# Side-chain replacements in a minibinder against a bacterial bAvd-like protein

The target was a bacterial bAvd-like domain-containing protein.

Target sequence: MKYPKIERYSLGQMTQAKILELVECVLTASSTPERSRVEILFRASALLDLVKLQIRLGYEVQALNEKYYLTLQTKLQEIGKMLGGWIKTTTKGAR

Starting binder: MSFPASLLERLVELLYDVVKYDKGGKSPKAIRMYDMFEFIFESFANGGMSEEEALKLFKAFIEEMKEILKEAEEEEEFSEEEEEEEEQ

Co-folded model of the target and the binder:
Amino acid sequence: MKYPKIERYSLGQMTQAKILELVECVLTASSTPERSRVEILFRASALLDLVKLQIRLGYEVQALNEKYYLTLQTKLQEIGKMLGGWIKTTTKGAR
Amino acid sequence: MSFPASLLERLVELLYDVVKYDKGGKSPKAIRMYDMFEFIFESFANGGMSEEEALKLFKAFIEEMKEILKEAEEEEEFSEEEEEEEEQ
């Protein structure tokens, strides 16, 4: 069951809320002892995956035009590389 | 790596792009909060602020953004037309 305009508007707000949760998670990880940080970073990774899905859905329902979608995808790839690198470094130190 | 500066900057840039695209600059509170973030980040990057001070201000930024998003959701349920031209 799909409701085009109301769902598109709510999806945008949900995406903003999830990005904000991700920012908060990253800040929490930066102030958490390394031995406990890995779990928080995995949660950040899951939040990033959700944001990626939300942005893809926004494009599929035509709430985002192609130029904006490609720009956001480039930023998401950069964020993913940075977060992934932090997880690998922290995992090697903790495990 | 020097995690927080670069990753945090990219995340806030992503948030700002989504806010601008979705709201189109019609949310002055969200725009002011992004400007505040840039000010804090630039001060930290230029050595004018310690990491501890920057983290404290970034956390305050997060709490304020949570309120802005919550207010937008409540206004959407009842009324979306908030007169912002009454105040300066």

All structures were predicted, and every binding outcome was computed from their interfaces rather than measured.

## Trial 1

Binder aspartate 22, a loop residue hydrogen-bonded to target Gln16, was changed to phenylalanine. As a result, predicted affinity increased, and the replacement was kept. The ring lay against target Leu11, Gly12, Thr15, Gly58, Ala63 and Leu64. Covering this largely nonpolar patch probably outweighed the lost hydrogen bond.

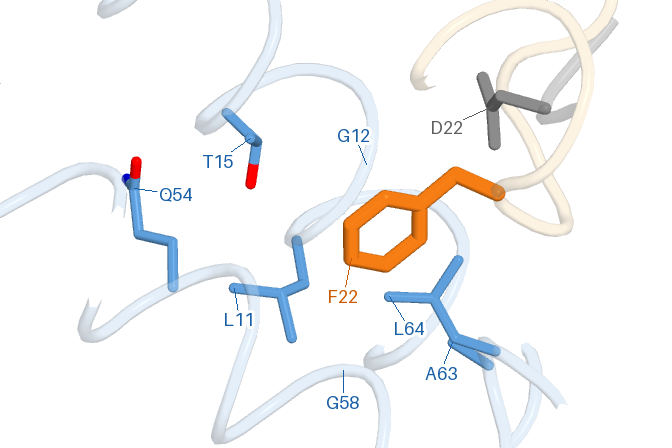
Aspartate 22 to phenylalanine near target Leu11, Thr15, Ala63 and Leu64, with the old side chain gray, the new one orange and target residues blue. Only one of the repeated predictions is pictured each time, with dashes for its possible hydrogen bonds; a bond that most other predictions lack is treated as absent in the text.

## Trial 2

In the binder's first helix, tyrosine 21, which touched target Tyr68, Thr71 and Leu72, became phenylalanine. This was expected to leave the complex about as strong, and it was not adopted. Phe21 met the same three residues, suggesting that the hydroxyl added little.

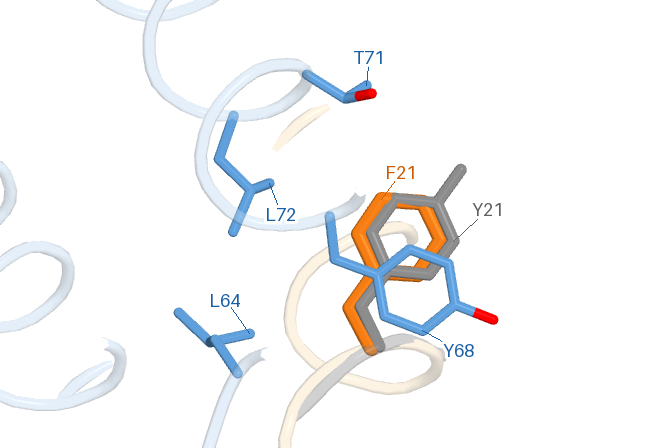
Tyrosine 21 to phenylalanine, with target Leu64, Tyr68, Thr71 and Leu72.

## Trial 3

Glutamate 9, a first-helix binder residue without a steady target contact, became tyrosine. Afterward, the binder showed a predicted gain in affinity and became the best design so far. Tyr9 made no steady contact either, although backbone hydrogen bonds appeared between binder Asp17 and Val18 and target Tyr68. Any benefit was presumably indirect.

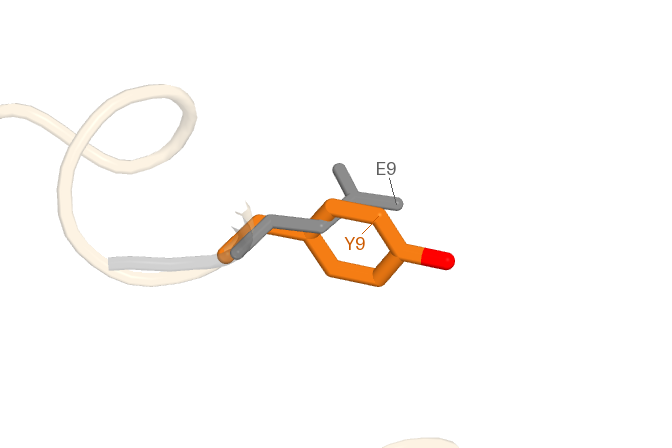
Glutamate 9 to tyrosine, with no target residue close enough to draw.

## Trial 4

Three binder replacements came together: glutamate 13 to tryptophan, tyrosine 21 to alanine and glutamate 51 to asparagine. The glutamates had grazed target Lys75 and Ser30, respectively, while Tyr21 had touched target Leu64 and Tyr68 and hydrogen-bonded to the Asn65 backbone.

Versus the best design so far, this variant was predicted to bind worse and was dropped. Ala21 reached only target Tyr68, and Trp13 and Asn51 found no steady partners. Losing the ring was a plausible cause, but it was not tested alone.

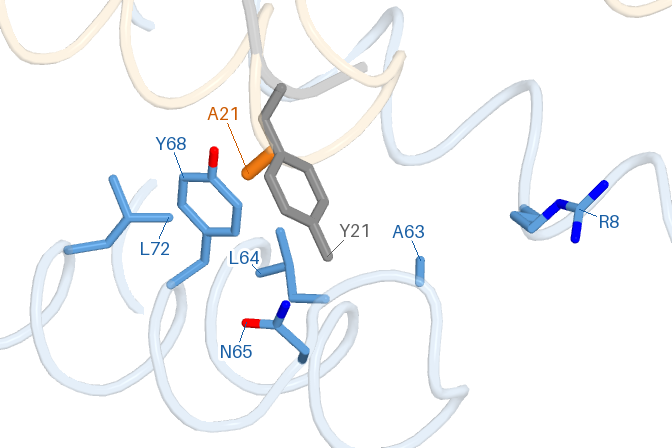
Tyrosine 21 to alanine, with target Leu64, Asn65, Tyr68 and Leu72.

## Trial 5

The binder replacements were serine 6 to arginine, tyrosine 21 to phenylalanine, leucine 55 to lysine and isoleucine 62 to valine. Ser6 had touched target Met82, and Tyr21 target Leu64, Asn65 and Tyr68. In the third helix, Leu55 had met target Ser30, and Ile62 target Leu20, Val23, Glu24 and Leu27.

Modelled binding improved, and all four were carried forward. Arg6 stayed on target Met82, Phe21 lay against Tyr68, Thr71 and Leu72, Lys55 hydrogen-bonded to the Ser30 backbone, and Val62 retained Leu20 and Glu24. Binder Glu13 also formed a salt bridge with target Lys75. The new polar contacts may have helped, but no single replacement could be credited.

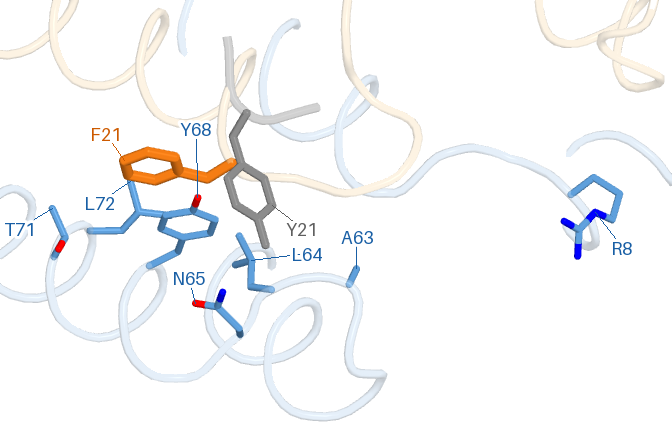
Tyrosine 21 to phenylalanine, with target Asn65, Tyr68, Thr71 and Leu72.

## Trial 6

Binder lysine 23, a loop residue that touched target Ala63 and shared a backbone hydrogen bond with it, became proline. Predicted affinity held, and lysine was retained. Pro23, which has no backbone NH, lost that bond but rested against target Tyr9 and Ala63, perhaps an even trade.

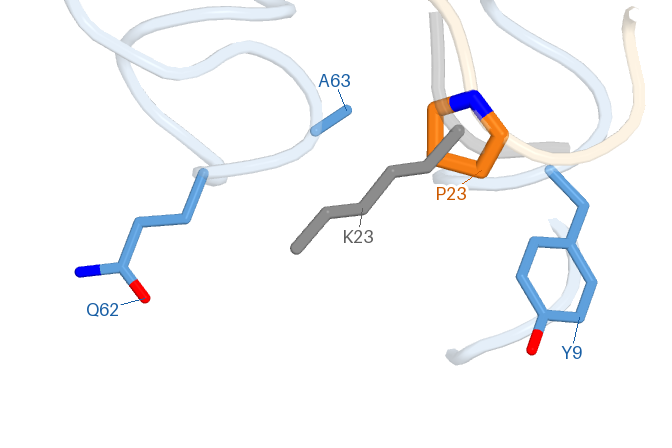
Lysine 23 to proline, with target Tyr9, Gln62 and Ala63.

## Trial 7

Methionine 65, resting on target Leu20 from the binder's third helix, became asparagine. This was expected to weaken the complex greatly and was rejected. Asn65 still touched target Leu20, but binder Lys66 no longer did, and binder Phe3 left target Ser30. A short polar side chain probably covered the leucine poorly, and asparagine also tends to destabilize helices.

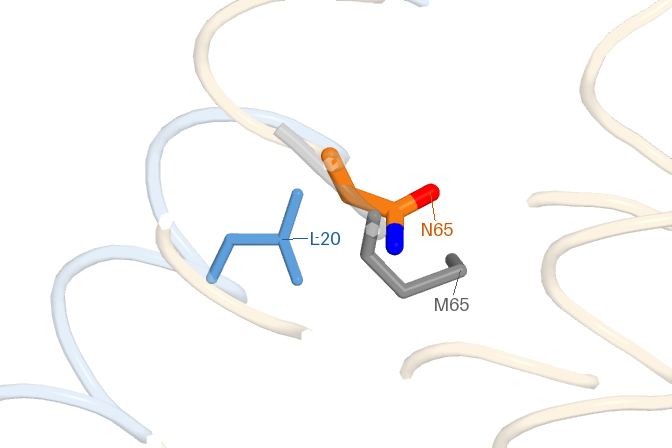
Methionine 65 to asparagine beside target Leu20.

## Trial 8

The binder's third helix received lysine 59 to valine, glutamate 63 to tyrosine, lysine 66 to valine and leucine 69 to asparagine. Lys59 had grazed target Leu27, and Glu63 had sat near the like-charged target Glu24. Lys66 had touched target Leu20 and formed a salt bridge with Glu24, while Leu69 had met target Gln16.

Afterward, the binder showed a large predicted loss in affinity, and the set was discarded. Val59 touched target Leu27, Tyr63 met Leu20 and hydrogen-bonded to Glu24, and Asn69 hydrogen-bonded to Gln16. Val66, however, only brushed Leu20. The new bonds may not have repaid the lost salt bridge and leucine, though the effects could not be separated.

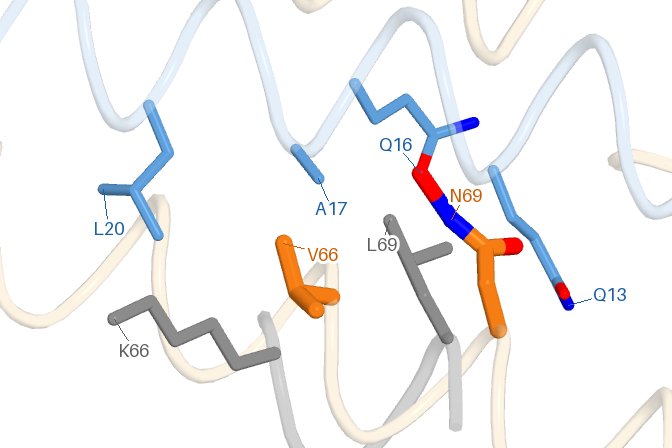
Leucine 69 to asparagine and lysine 66 to valine, with the old binder laid onto the new pose near target Gln13, Gln16, Ala17 and Leu20.

## Trial 9

Binder valine 62, touching target Leu20 and Glu24, became leucine. Versus the best design so far, it was predicted to bind worse, so valine stayed. Leu62 met target Val23, Glu24 and Leu27, while binder Lys66 lost target Leu20 and the salt bridge to target Lys75 from binder Glu13 disappeared. Since the equally large isoleucine had served here earlier, branching may have mattered more than size.

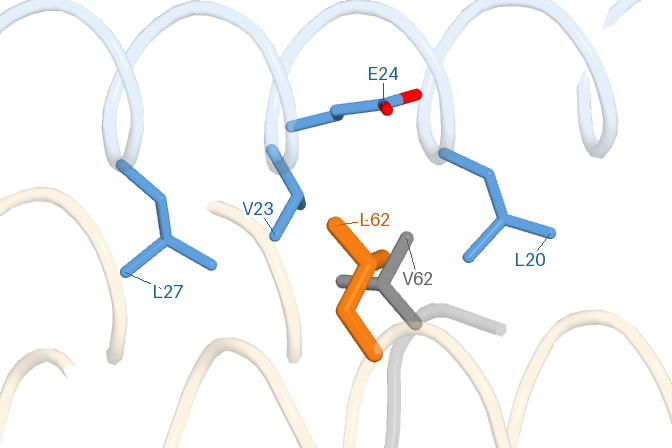
Valine 62 to leucine, with target Leu20, Val23, Glu24 and Leu27.

## Trial 10

The binder replacements were leucine 11 to isoleucine, glutamate 13 to aspartate and glutamate 76 to phenylalanine. Leu11 had sat among target Leu22, Val23, Val26 and Ile79, Glu13 had paired with target Lys75, and Glu76 had hydrogen-bonded to target Gln13.

Modelled binding deteriorated, and none was kept. Ile11 and Asp13 preserved their partners, while Phe76 traded its hydrogen bond for target Lys5, Ile6 and Tyr9. Binder Arg6 left target Met82, and binder Phe22 left target Ile55, but the contacts identified no clear cause.

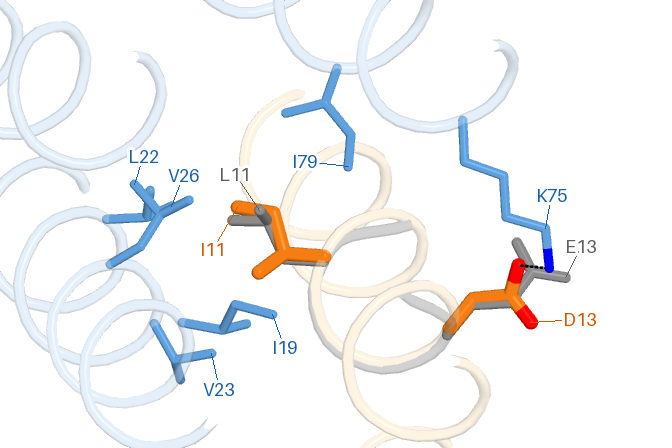
Leucine 11 to isoleucine and glutamate 13 to aspartate, with target Leu22, Val23, Val26, Lys75 and Ile79.

## Trial 11

The binder's third helix received lysine 59 to arginine, glutamate 73 to isoleucine and glutamate 80 to valine. Lys59 had grazed target Leu27, Glu73 had touched target Gln13, and Glu80 had no steady partner.

As a result, predicted affinity increased, and all three were carried forward. Arg59 settled against target Leu27, Ile73 stayed on Gln13, and Val80 reached Ile6. Extending nonpolar contact along the helix probably helped, although no replacement was isolated.

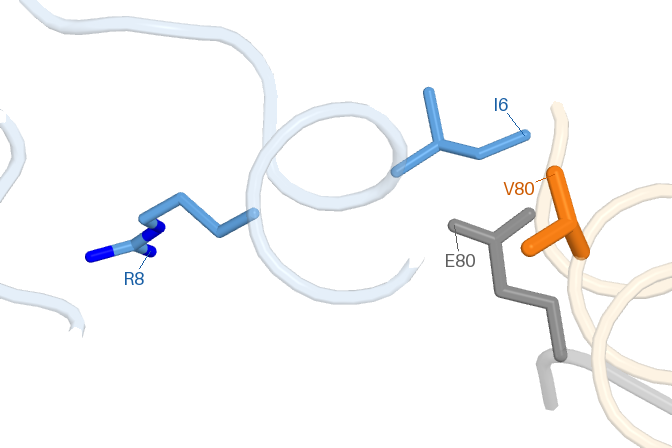
Glutamate 80 to valine, with target Ile6 and Arg8.

## Trial 12

The binder replacements were glutamate 67 to lysine, glutamate 76 to phenylalanine and glutamate 84 to leucine. Only Glu76 had a steady partner, target Tyr9. The set was expected to leave the complex about as strong and was not adopted. Phe76 touched target Ile6 and Tyr9, Leu84 reached target Tyr3, and Lys67 remained unengaged. Further packing at this edge apparently added little.

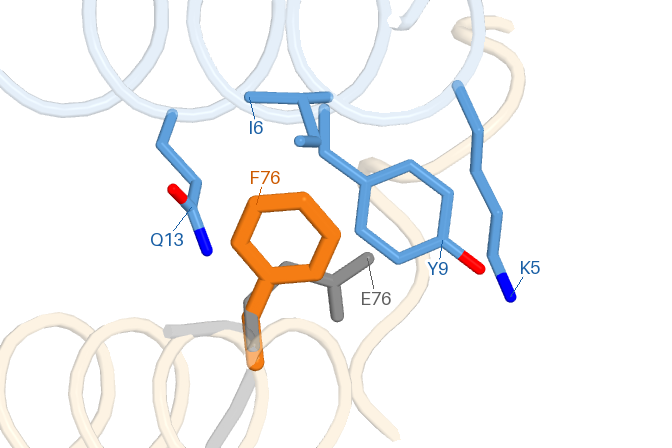
Glutamate 76 to phenylalanine, with target Lys5, Ile6, Tyr9 and Gln13.

## Trial 13

Binder lysine 23, now hydrogen-bonded to the backbones of both target Gln62 and Ala63, again became proline. Afterward, predicted affinity was on par with the best design so far, which stayed unchanged. Pro23 lost both bonds and touched target Tyr9 and Ala63, so packing may again have compensated.

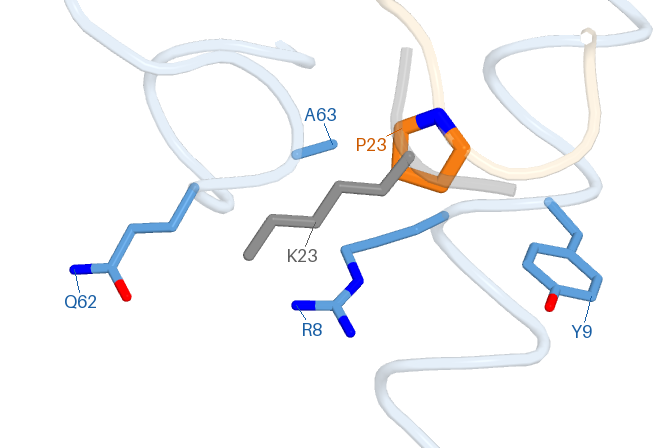
Lysine 23 to proline, with target Arg8, Tyr9, Gln62 and Ala63.

## Trial 14

Binder methionine 65, still against target Leu20, became glutamine. Versus the best design so far, it was predicted to bind about equally well, and methionine remained. Gln65 kept the contact. Glutamine is longer and more helix-compatible than asparagine, suggesting that reach or helix stability, more than polarity, explained the earlier loss.

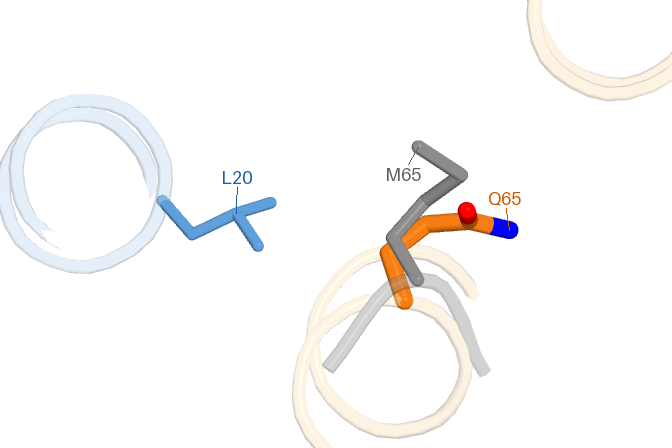
Methionine 65 to glutamine beside target Leu20.

## Trial 15

Binder leucine 11, among target Leu22, Val23, Val26 and Ile79, became isoleucine, this time alone. Modelled binding remained comparable, and leucine stayed. Ile11 kept every partner except Val26. This nonpolar site seemed to accept either isomer, making this replacement an unlikely sole cause of the loss in trial 10.

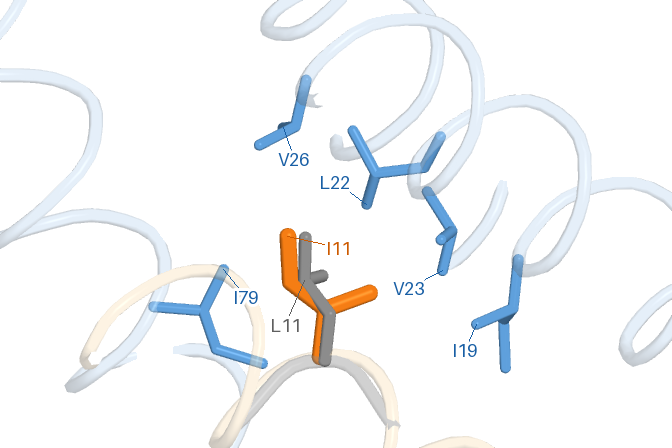
Leucine 11 to isoleucine, with target Ile19, Leu22, Val23, Val26 and Ile79.

## Trial 16

The binder replacements were phenylalanine 3 to alanine, valine 12 to serine and leucine 15 to isoleucine. Phe3, in the opening loop, had touched target Leu27 and Ser30. Val12 had grazed target Val23, and Leu15 had met target Gln16, Ile19 and Leu20.

As a result, predicted affinity fell sharply, and the set was rejected. Ala3 and Ser12 made no steady contacts, and Ile15 kept only target Ile19 and Leu20. Binder Leu11 and Val18 also lost target Val26 and Ile19, respectively. The combined loss of nonpolar packing was the likely reason.

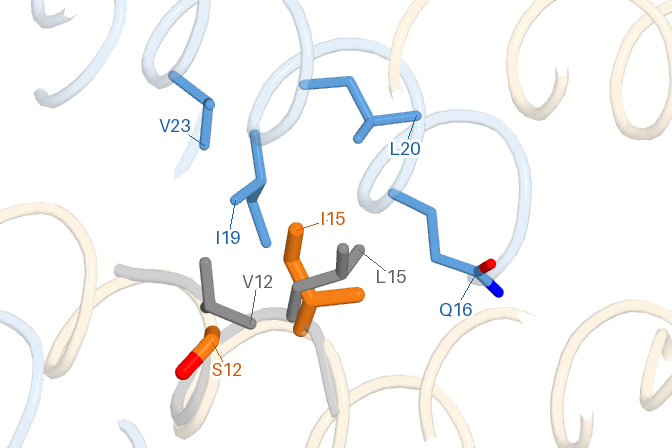
Leucine 15 to isoleucine and valine 12 to serine, with target Gln16, Ile19, Leu20 and Val23.

## The final design and what the predictions favor

The best design overall came from trial 11 and included the replacements from trials 1, 3 and 5. It was predicted to bind far better than the starting binder, with a confidently modelled interface.

Final binder: MSFPARLLYRLVELLYDVVKFFKGGKSPKAIRMYDMFEFIFESFANGGMSEEEAKKLFRAFVEEMKEILKEAIEEEEFSVEEEEEEEQ

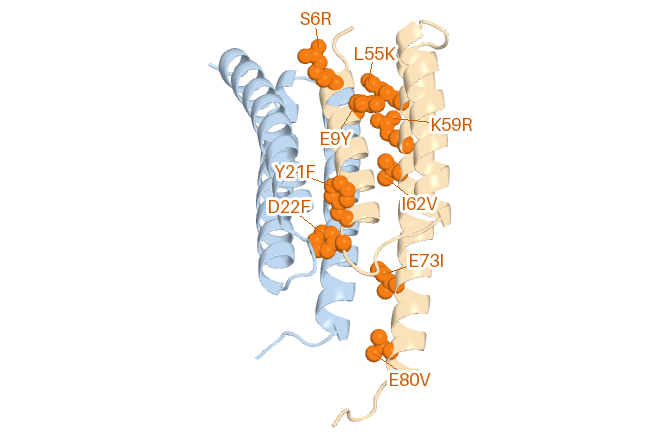
The final complex, with the target pale blue, the binder pale orange and side chains that differ from the start as orange spheres.

The predictions favored a nonpolar first helix, with binder Leu7, Leu11, Leu14, Leu15 and Val18 covering target Ile19, Leu22, Val23, Val26, Ile79 and Met82. Binder rings flanked this strip: Phe3 at target Leu27 and Ser30, an aromatic residue 21 at target Tyr68, and Phe22 on the patch around target Leu11 and Leu64. Phe22 was the clearest single gain in direct contact, while the benefit of binder Tyr9 remained unexplained.

Along the third helix, they favored valine over leucine at binder position 62 and a long side chain, methionine or glutamine, at 65 against target Leu20. Binder Arg59, Ile73 and Val80 were favored as a group. Binder Arg10, Asp17 and Lys66 supplied charges complementary to target Glu78, Lys75 and Glu24, although none was tested alone.

The predictions argued most directly against asparagine at binder position 65. Less specifically, they disfavored combinations that stripped the rings from positions 3 or 21, or removed Lys66 and Leu69 together.